# Side-chain swaps in a nanobody against a Pontibacter N-acetyltransferase

The target is an N-acetyltransferase from Pontibacter.

Target sequence: MEFLIRLATPQDMPWINAQYRTVQFQESELHHEIILLATNGGQPAGMGRLVKVSDEVLELGGMFVCEPYRGSGLARKLVKALLEKAGPKTIYCLPFAHLRAFYESCGFEPVADHASVPGKVLEKWTWCNQTYPDKTLLLTQQT

Starting nanobody, numbered sequentially along the chain: QVQLQESGGGLVQAGGSLRLSCAASGNIDSREPMGWYRQAPGKEREFVAAIWSGGAAIYADSVKGRFTISRDNAKNTVYLQMNSLKPEDTAVYYCASGYARYWGQGTQVTVSS

This is the structural model for those sequences.
């Protein structure tokens, strides 16, 4: 067994946010997010997050896997662990389009009715599609 | 509610530099990005650059390497340093925040050849 997945601590945050800056993602904060860090032999290997949208709605994102561990199944382990931490919530994710098959295999599906999506999630989704060069999907699951 | 006030626009020759500022006031959510968009005559408004409070930044391909976005969190002010300006950079530049929910009135940048 190579990976240990645990909650991030304040000591982890400088490394986590340095990686997010490198990939042009929003930095994370422990106060409003559940952040899981994966380690291999005590070294950071990847992370992901749940960001609170409302009491009943979370956004799953910030998925990052260090290059040596890409293709190892770590991203799937992180998503599974995040979904377990979420509990019975509505979860949105906003992945780049080339990741559709991966997220659908984790139980996500396209949103059927955009009118039912919280305004902040729609605003972010629209903004991502105006900002990043890759198309951003809007996917959901009920856990 | 957020108010955004741009400054720093003007007329500059091609190859020159200009620095735009945007001061934000009101109920600012520091977890939401601030950024710059531009609209040239007869064109749709397009994304230029955005930055989060921690310093992560995104640039449109057309400005990468020439423009730098930065942020002073204590002043709730975002800056756009524009170098190596070209006539095609001529536009009204708008500051935006809250995933483009809030907009300033814009500042004109004119790059003469």
């Amino acid at each position: 067994m190579e990976f240990l997945i645990r909650l991030a601590t304040p000591q982890d945050m400088p490394w986590i946010n340095a990686q997010y800056r490198t990939v042009q993602f929003q930095e994370s904060e422990l106060h409003h997010e559940i952040i899981l860090l994966a380690t291999n032999g005590g070294q950071p290997a990847g992370m992901g997050r749940l960001v609170k949208v409302s009491d009943e709605v979370l956004e799953l994102g910030g998925m990052f896997v260090c290059e040596p561990y890409r293709g190892s199944g770590l991203a799937r382990k992180l998503v599974k662990a995040l979904l377990e931490k979420a509990g019975p919530k509505t979860i949105y994710c906003l992945p780049f389009a080339h990741l559709r098959a991966f997220y659908e295999s984790c139980g996500f599906e396209p949103v059927a009715d955009h009118a039912s999506v919280p305004g902040k999630v729609l605003e972010k989704w629209t903004w991502c599609n105006q900002t990043y060069p890759d198309k951003t999907l809007l996917l959901t699951q009920q856990t | 509610q957020v108010q955004l006030q741009e400054s720093g626009g003007g007329l500059v020759q091609a190859g020159g530099s200009l620095r735009l500022s945007c001061a934000a006031s009101g109920n600012i959510d520091s977890r939401e990005p601030m950024g710059w968009y531009r609209q040239a005559p007869g064109k749709e408004r397009e994304f230029v650059a955005a930055i989060w409070s921690g310093g992560a930044a995104i640039y449109a391909d057309s400005v990468k390497g020439r423009f730098t976005i930065s942020r002073d969190n204590a002043k709730n002010t975002v800056y756009l340093q524009m170098n190596s300006l070209k006539p095609e950079d001529t536009a009204v530049y708008y500051c935006a925040s809250g995933y483009a929910r809030y907009w300033g009135q814009g500042t004109q940048v004119t790059v003469s050849s």

All structures and binding outcomes here are computed predictions, not measurements.

## G54V and I58L

In the binder's CDR2, Gly54 grazes target Arg21 and Glu27, while Ile58 packs against target Thr131 and Tyr132. Swapping both is expected to hurt badly relative to the starting design, which remains the incumbent. Val54 packs against Arg21 and Glu27 and makes a backbone hydrogen bond to Arg21, while Leu58 trades Thr131 for Gln24. Valine may strain a loop suited to glycine, but either swap could be responsible.

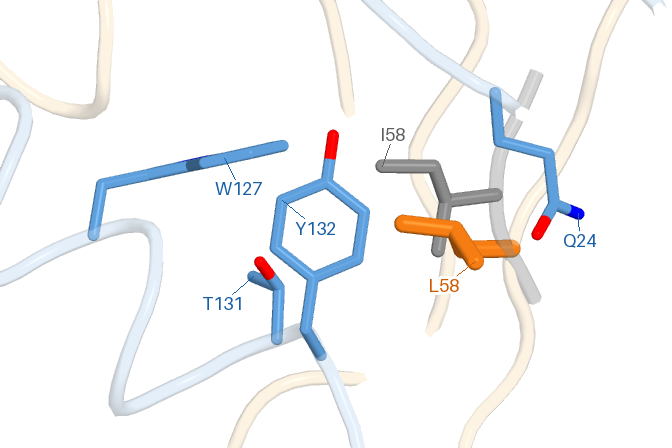
I58L near target Gln24, Trp127, Thr131 and Tyr132, with the old side chain gray, the new one orange and target residues blue. Only one of the repeated predictions is pictured each time, with dashes for its possible hydrogen bonds; the discussion ignores those that don't recur across predictions.

## W52Y

Trp52 in CDR2 rests against target Phe25, Gln26 and Trp127. Tyrosine here is expected to make little difference and is not adopted. It keeps that packing and adds a hydrogen bond to target Tyr132, suggesting that a single aromatic ring suffices and the extra bond adds little.

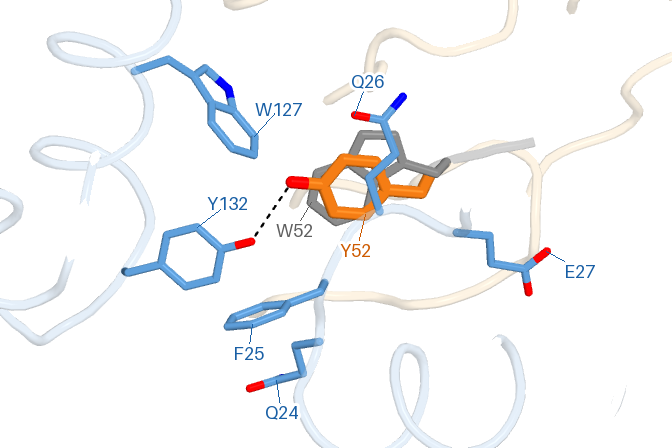
W52Y among target residues including Phe25, Gln26, Trp127 and Tyr132.

## D29N and W52F

This variant removes the charge of CDR1 Asp29, which skims target Lys120, and shrinks the binder's ring against Phe25, Gln26 and Trp127. Predicted binding is about the same, so the incumbent stays. Asn29 finds no steady partner, while Phe52 preserves the tryptophan's packing, which may explain the tie.

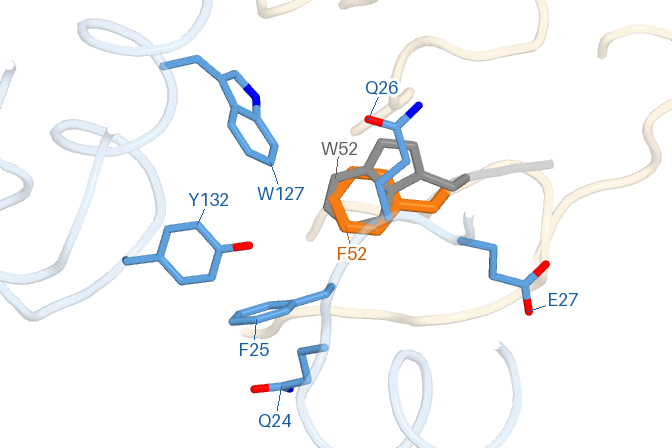
W52F beside target Phe25, Gln26 and Trp127.

## P33G

Pro33 in CDR1 packs against target Trp127. Replacing it with glycine is expected to hurt severely, and the swap is dropped. The variant cannot be placed on the target with confidence. Proline probably supplies both a nonpolar surface for the indole ring and backbone stiffness, and glycine offers neither.

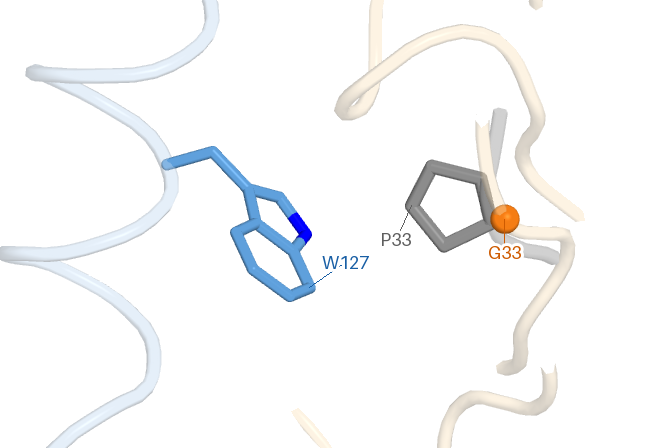
P33G next to target Trp127.

## G54A and A57V

Both CDR2 positions make only glancing contact, Gly54 with target Arg21 and Glu27, and Ala57 with target Gln24. Enlarging them is expected to hurt, and neither swap is kept. Ala54 packs against Glu27, while Val57 still hardly reaches Gln24. The contacts do not explain the decline, though a backbone preference for glycine at 54 would fit both replacements tried there.

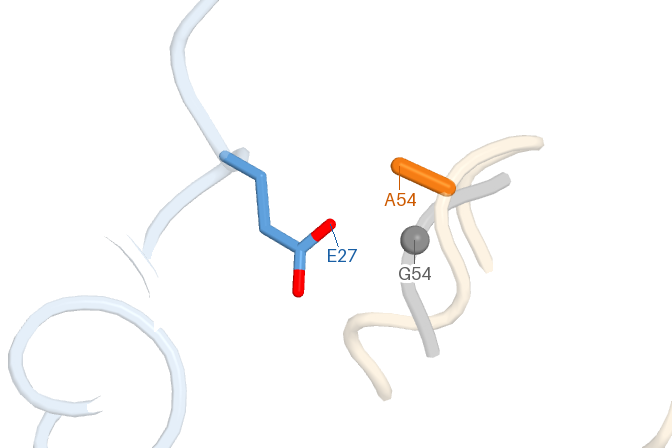
G54A beside target Glu27.

## W52F and A57T

Binder Trp52 lies against target Phe25, Gln26 and Trp127, and binder Ala57 brushes Gln24. Swapping the pair is expected to leave binding much as it is, and the incumbent stands. Phe52 extends its packing to Gln24, and Thr57 forms a backbone hydrogen bond to that residue. Alanine makes the same bond in other variants, so it does not require threonine.

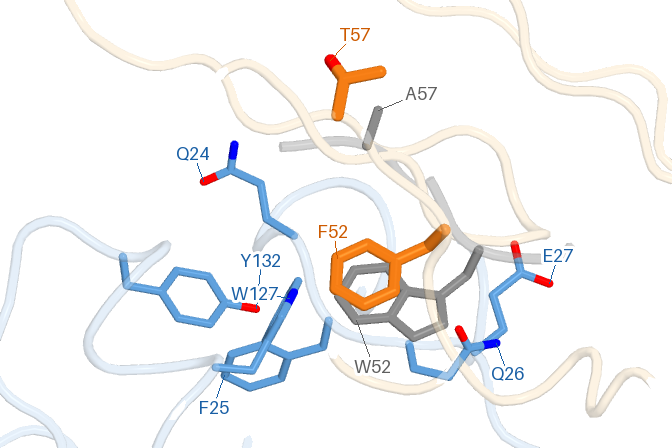
W52F and A57T near target Gln24, Phe25, Gln26 and Trp127.

## E32D and A100L

Glu32 in CDR1 only just reaches target Lys120, and Ala100 in CDR3 has marginal contact with target Trp127. Together these swaps are expected to help, and the variant becomes the incumbent.

Asp32 forms a salt bridge with Lys120, and Leu100 packs against Trp127 and Gln130. The binder's CDR2 also gains hydrogen bonds, from Trp52 to Tyr132 and from the Ala57 backbone to Gln24, although framework Tyr37 loses its bond to Trp127. Better charge pairing and fuller burial of the target's tryptophan are both plausible causes, and no variant separates them.

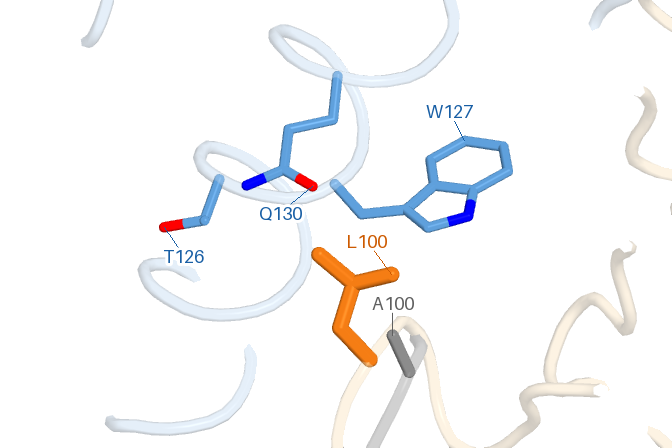
A100L beside target Thr126, Trp127 and Gln130.

## W52L

The incumbent's Trp52 packs against target Phe25, Gln26 and Trp127 and hydrogen-bonds to Tyr132 and the Gln24 backbone. Leucine is expected to hurt and is set aside. It retains the packing partners but makes neither bond. Since phenylalanine cannot make those bonds either and is tolerated, the likelier loss is a flat ring against the target's aromatic residues.

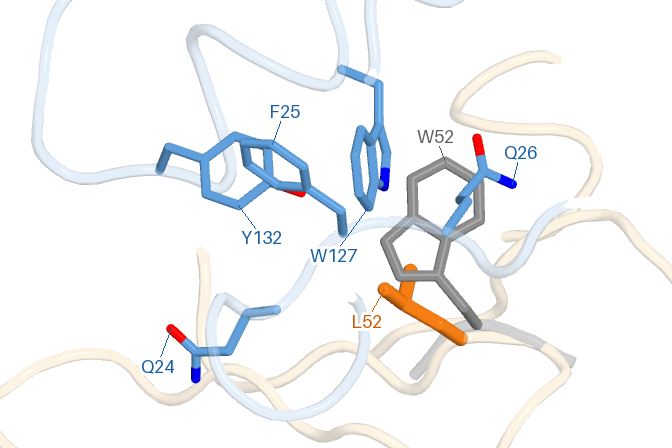
W52L among target Gln24, Phe25, Gln26, Trp127 and Tyr132.

## W52F and A57T with Asp32 and Leu100 present

This pair returns on a binder whose Trp52 both packs and hydrogen-bonds, and whose Ala57 backbone already bonds to target Gln24. No appreciable change in binding is expected, so the incumbent is retained. Phe52 keeps the packing without the hydrogen bonds, Thr57 preserves the backbone bond, and binder Tyr37 gains a bond to target Thr131. Losses and gains may roughly cancel.

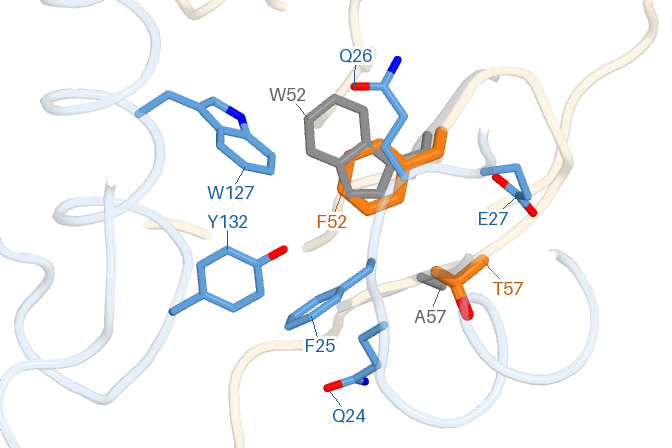
W52F and A57T with target Gln24, Phe25, Gln26, Trp127 and Tyr132.

## L100P and R101T

In CDR3, Leu100 covers target Trp127 and Gln130, and Arg101 forms a salt bridge with target Glu123. The double swap is expected to hurt greatly and is discarded. Pro100 has no lasting contact, Thr101 scarcely meets Glu123, and CDR2 loses its hydrogen bonds from Trp52 to Tyr132 and from Ala57 to Gln24. Removing both nonpolar packing and a charge pair from this target helix probably accounts for the drop.

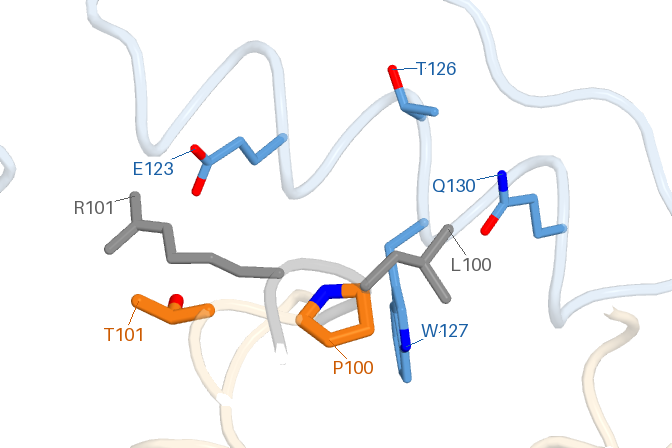
L100P and R101T facing target Glu123, Thr126, Trp127 and Gln130.

## S53R and I58F

Ser53 in CDR2 has no consistent partner, while Ile58 now packs against target Gln24, Trp127, Thr131 and Tyr132. This variant is expected to help, and both swaps enter the incumbent. Arg53 reaches target Glu29 to form a salt bridge, and Phe58 keeps all four of isoleucine's partners. A positive charge likely suits this acidic loop, and a ring may fit better by Trp127 and Tyr132, but this comparison cannot divide the credit.

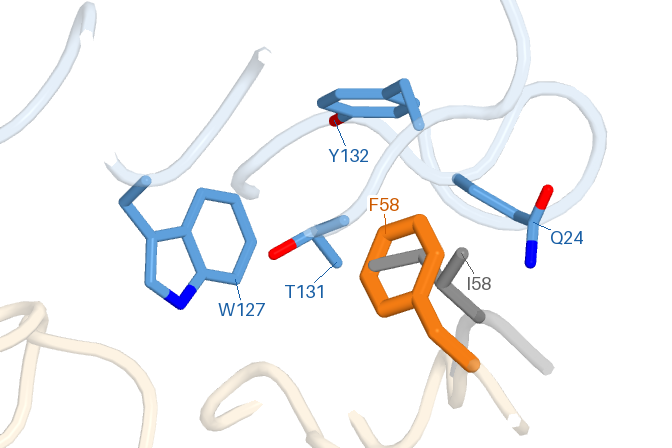
I58F among target Gln24, Trp127, Thr131 and Tyr132.

## A56Y and F58N

Binder Ala56 lightly touches target Arg21 and Gln24, and Phe58 spans Gln24, Trp127, Thr131 and Tyr132. Swapping them is expected to hurt considerably, leaving the incumbent in place. Tyr56 packs against Gln24, but Asn58 retains only Thr131, and the binder's Ala57 loses its backbone bond. A small polar residue probably leaves the aromatic patch uncovered, although the bulky tyrosine may contribute.

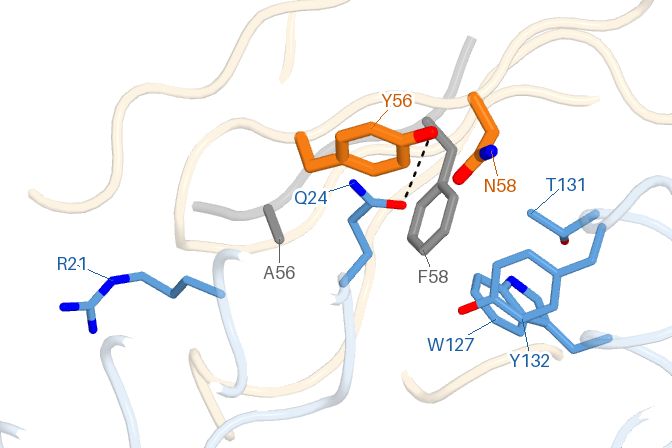
F58N and A56Y near target Arg21, Gln24, Trp127, Thr131 and Tyr132.

## F58W and Y99N

Binder Phe58 and CDR3 Tyr99 both contact target Trp127, and Tyr99 also packs against Glu123 and Lys124. This combination is expected to hurt sharply and is not carried forward. No reliable binding pose emerges, so there are no new contacts to interpret. Tryptophan may be too large at 58, asparagine may be too small and polar at 99, or both.

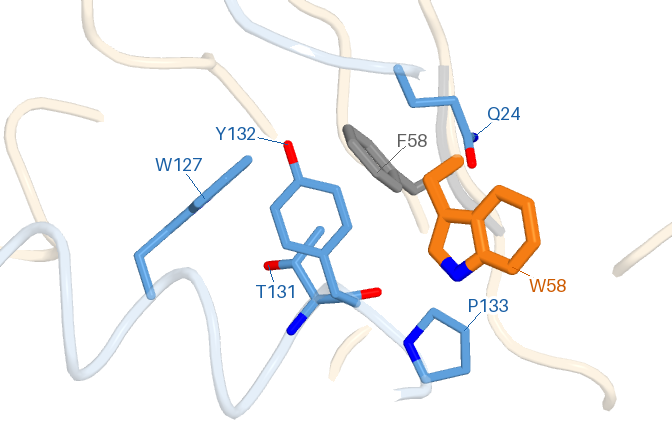
F58W, laid onto the earlier design's pose, near target Gln24, Trp127, Thr131, Tyr132 and Pro133.

## W52F and F58I

Binder Trp52 packs against target Phe25, Gln26 and Trp127 and bonds to the Gln24 backbone, while Phe58 sits against Gln24, Trp127, Thr131 and Tyr132. Shrinking both is expected to hurt, so the incumbent holds. Each replacement keeps its packing partners, though Phe52 lacks the hydrogen bond. Given the earlier tolerance of Phe52, a poorer fit of Ile58 is the likelier cause.

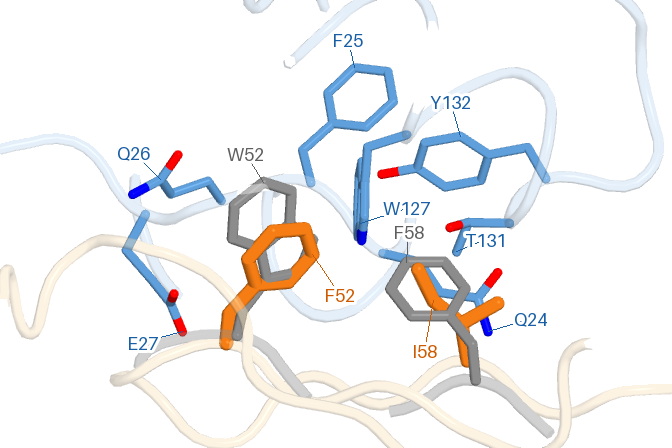
W52F and F58I with target Phe25, Gln26, Trp127, Thr131 and Tyr132.

## F58M and G98D

Binder Phe58 packs against the patch around target Trp127 and Tyr132, and CDR3 Gly98 grazes target Glu123. These swaps are expected to hurt a great deal, and both are dropped. Met58 loses Trp127, Asp98 finds no stable contact, and binder Trp52 and Ala57 lose their bonds to Gln24. Methionine may fill the space less well than a ring, and aspartate may be repelled by Glu123.

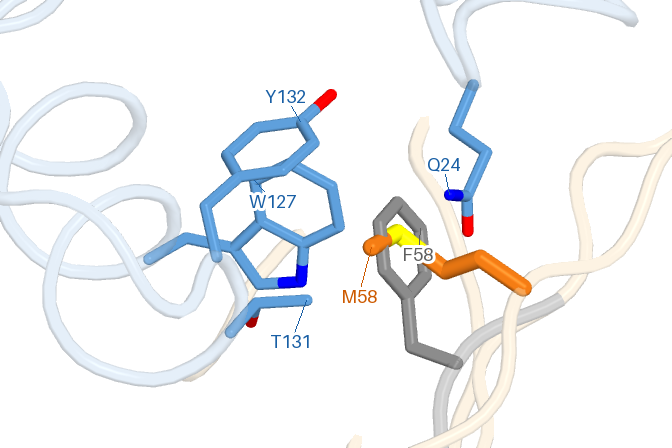
F58M near target Gln24, Trp127, Thr131 and Tyr132.

## W52F with Arg53 and Phe58 present

Here the only swap is at binder Trp52, which packs against target Phe25, Gln26 and Trp127 and bonds to the Gln24 backbone. Phenylalanine is expected to help, making this variant the incumbent.

Phe52 packs against all four residues, and binder Arg31 gains packing against target Gln26, Glu27 and Ser28, though Tyr99 loses its packing with Glu123. The smaller ring may let the loops settle closer. The benefit appears to depend on context, since earlier variants pairing W52F with another swap show none. This variant also differs from the W52F and F58I variant only at 58, which supports phenylalanine over isoleucine there.

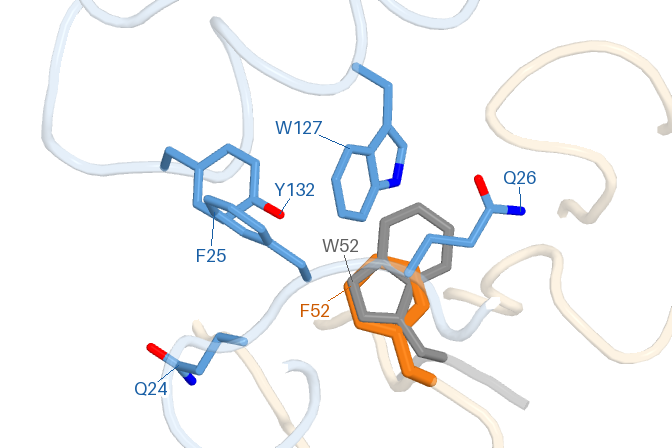
W52F against target Gln24, Phe25, Gln26, Trp127 and Tyr132.

## What the predictions favor

The best design carries E32D, W52F, S53R, I58F and A100L. It has a confidently modelled interface and is expected to bind far better than the starting nanobody.

Final sequence: QVQLQESGGGLVQAGGSLRLSCAASGNIDSRDPMGWYRQAPGKEREFVAAIFRGGAAFYADSVKGRFTISRDNAKNTVYLQMNSLKPEDTAVYYCASGYLRYWGQGTQVTVSS

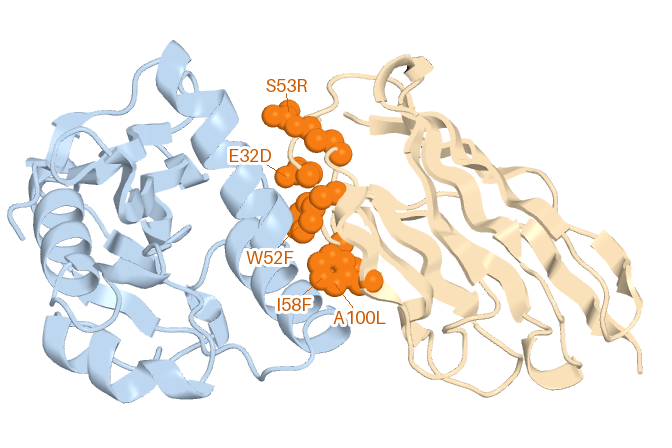
The final complex, with the target pale blue, the binder pale orange and side chains that differ from the start as orange spheres.

The predictions favor nonpolar and aromatic cover around target Trp127, supplied by binder Pro33, Ala50, Phe52, Tyr99 and Leu100. Position 52 prefers an aromatic ring against target Gln24, Phe25 and Gln26, and position 58 prefers phenylalanine against Gln24, Thr131 and Tyr132. Polar contacts complete the interface: binder Arg31 pairs with target Glu33, Arg53 with Glu27 and Glu29, and Arg101 with Glu123. Binder Asp32 now hydrogen-bonds to target Gln26, and the Ala57 backbone to Gln24.

The clearest swaps to avoid are glycine at binder position 33, leucine at 52 and a return to isoleucine at 58. Enlarging Gly54 or Ala56, other replacements at 58, an acid at 98, and removing Tyr99, Leu100 or Arg101 also look unfavorable, but that evidence comes only from paired swaps.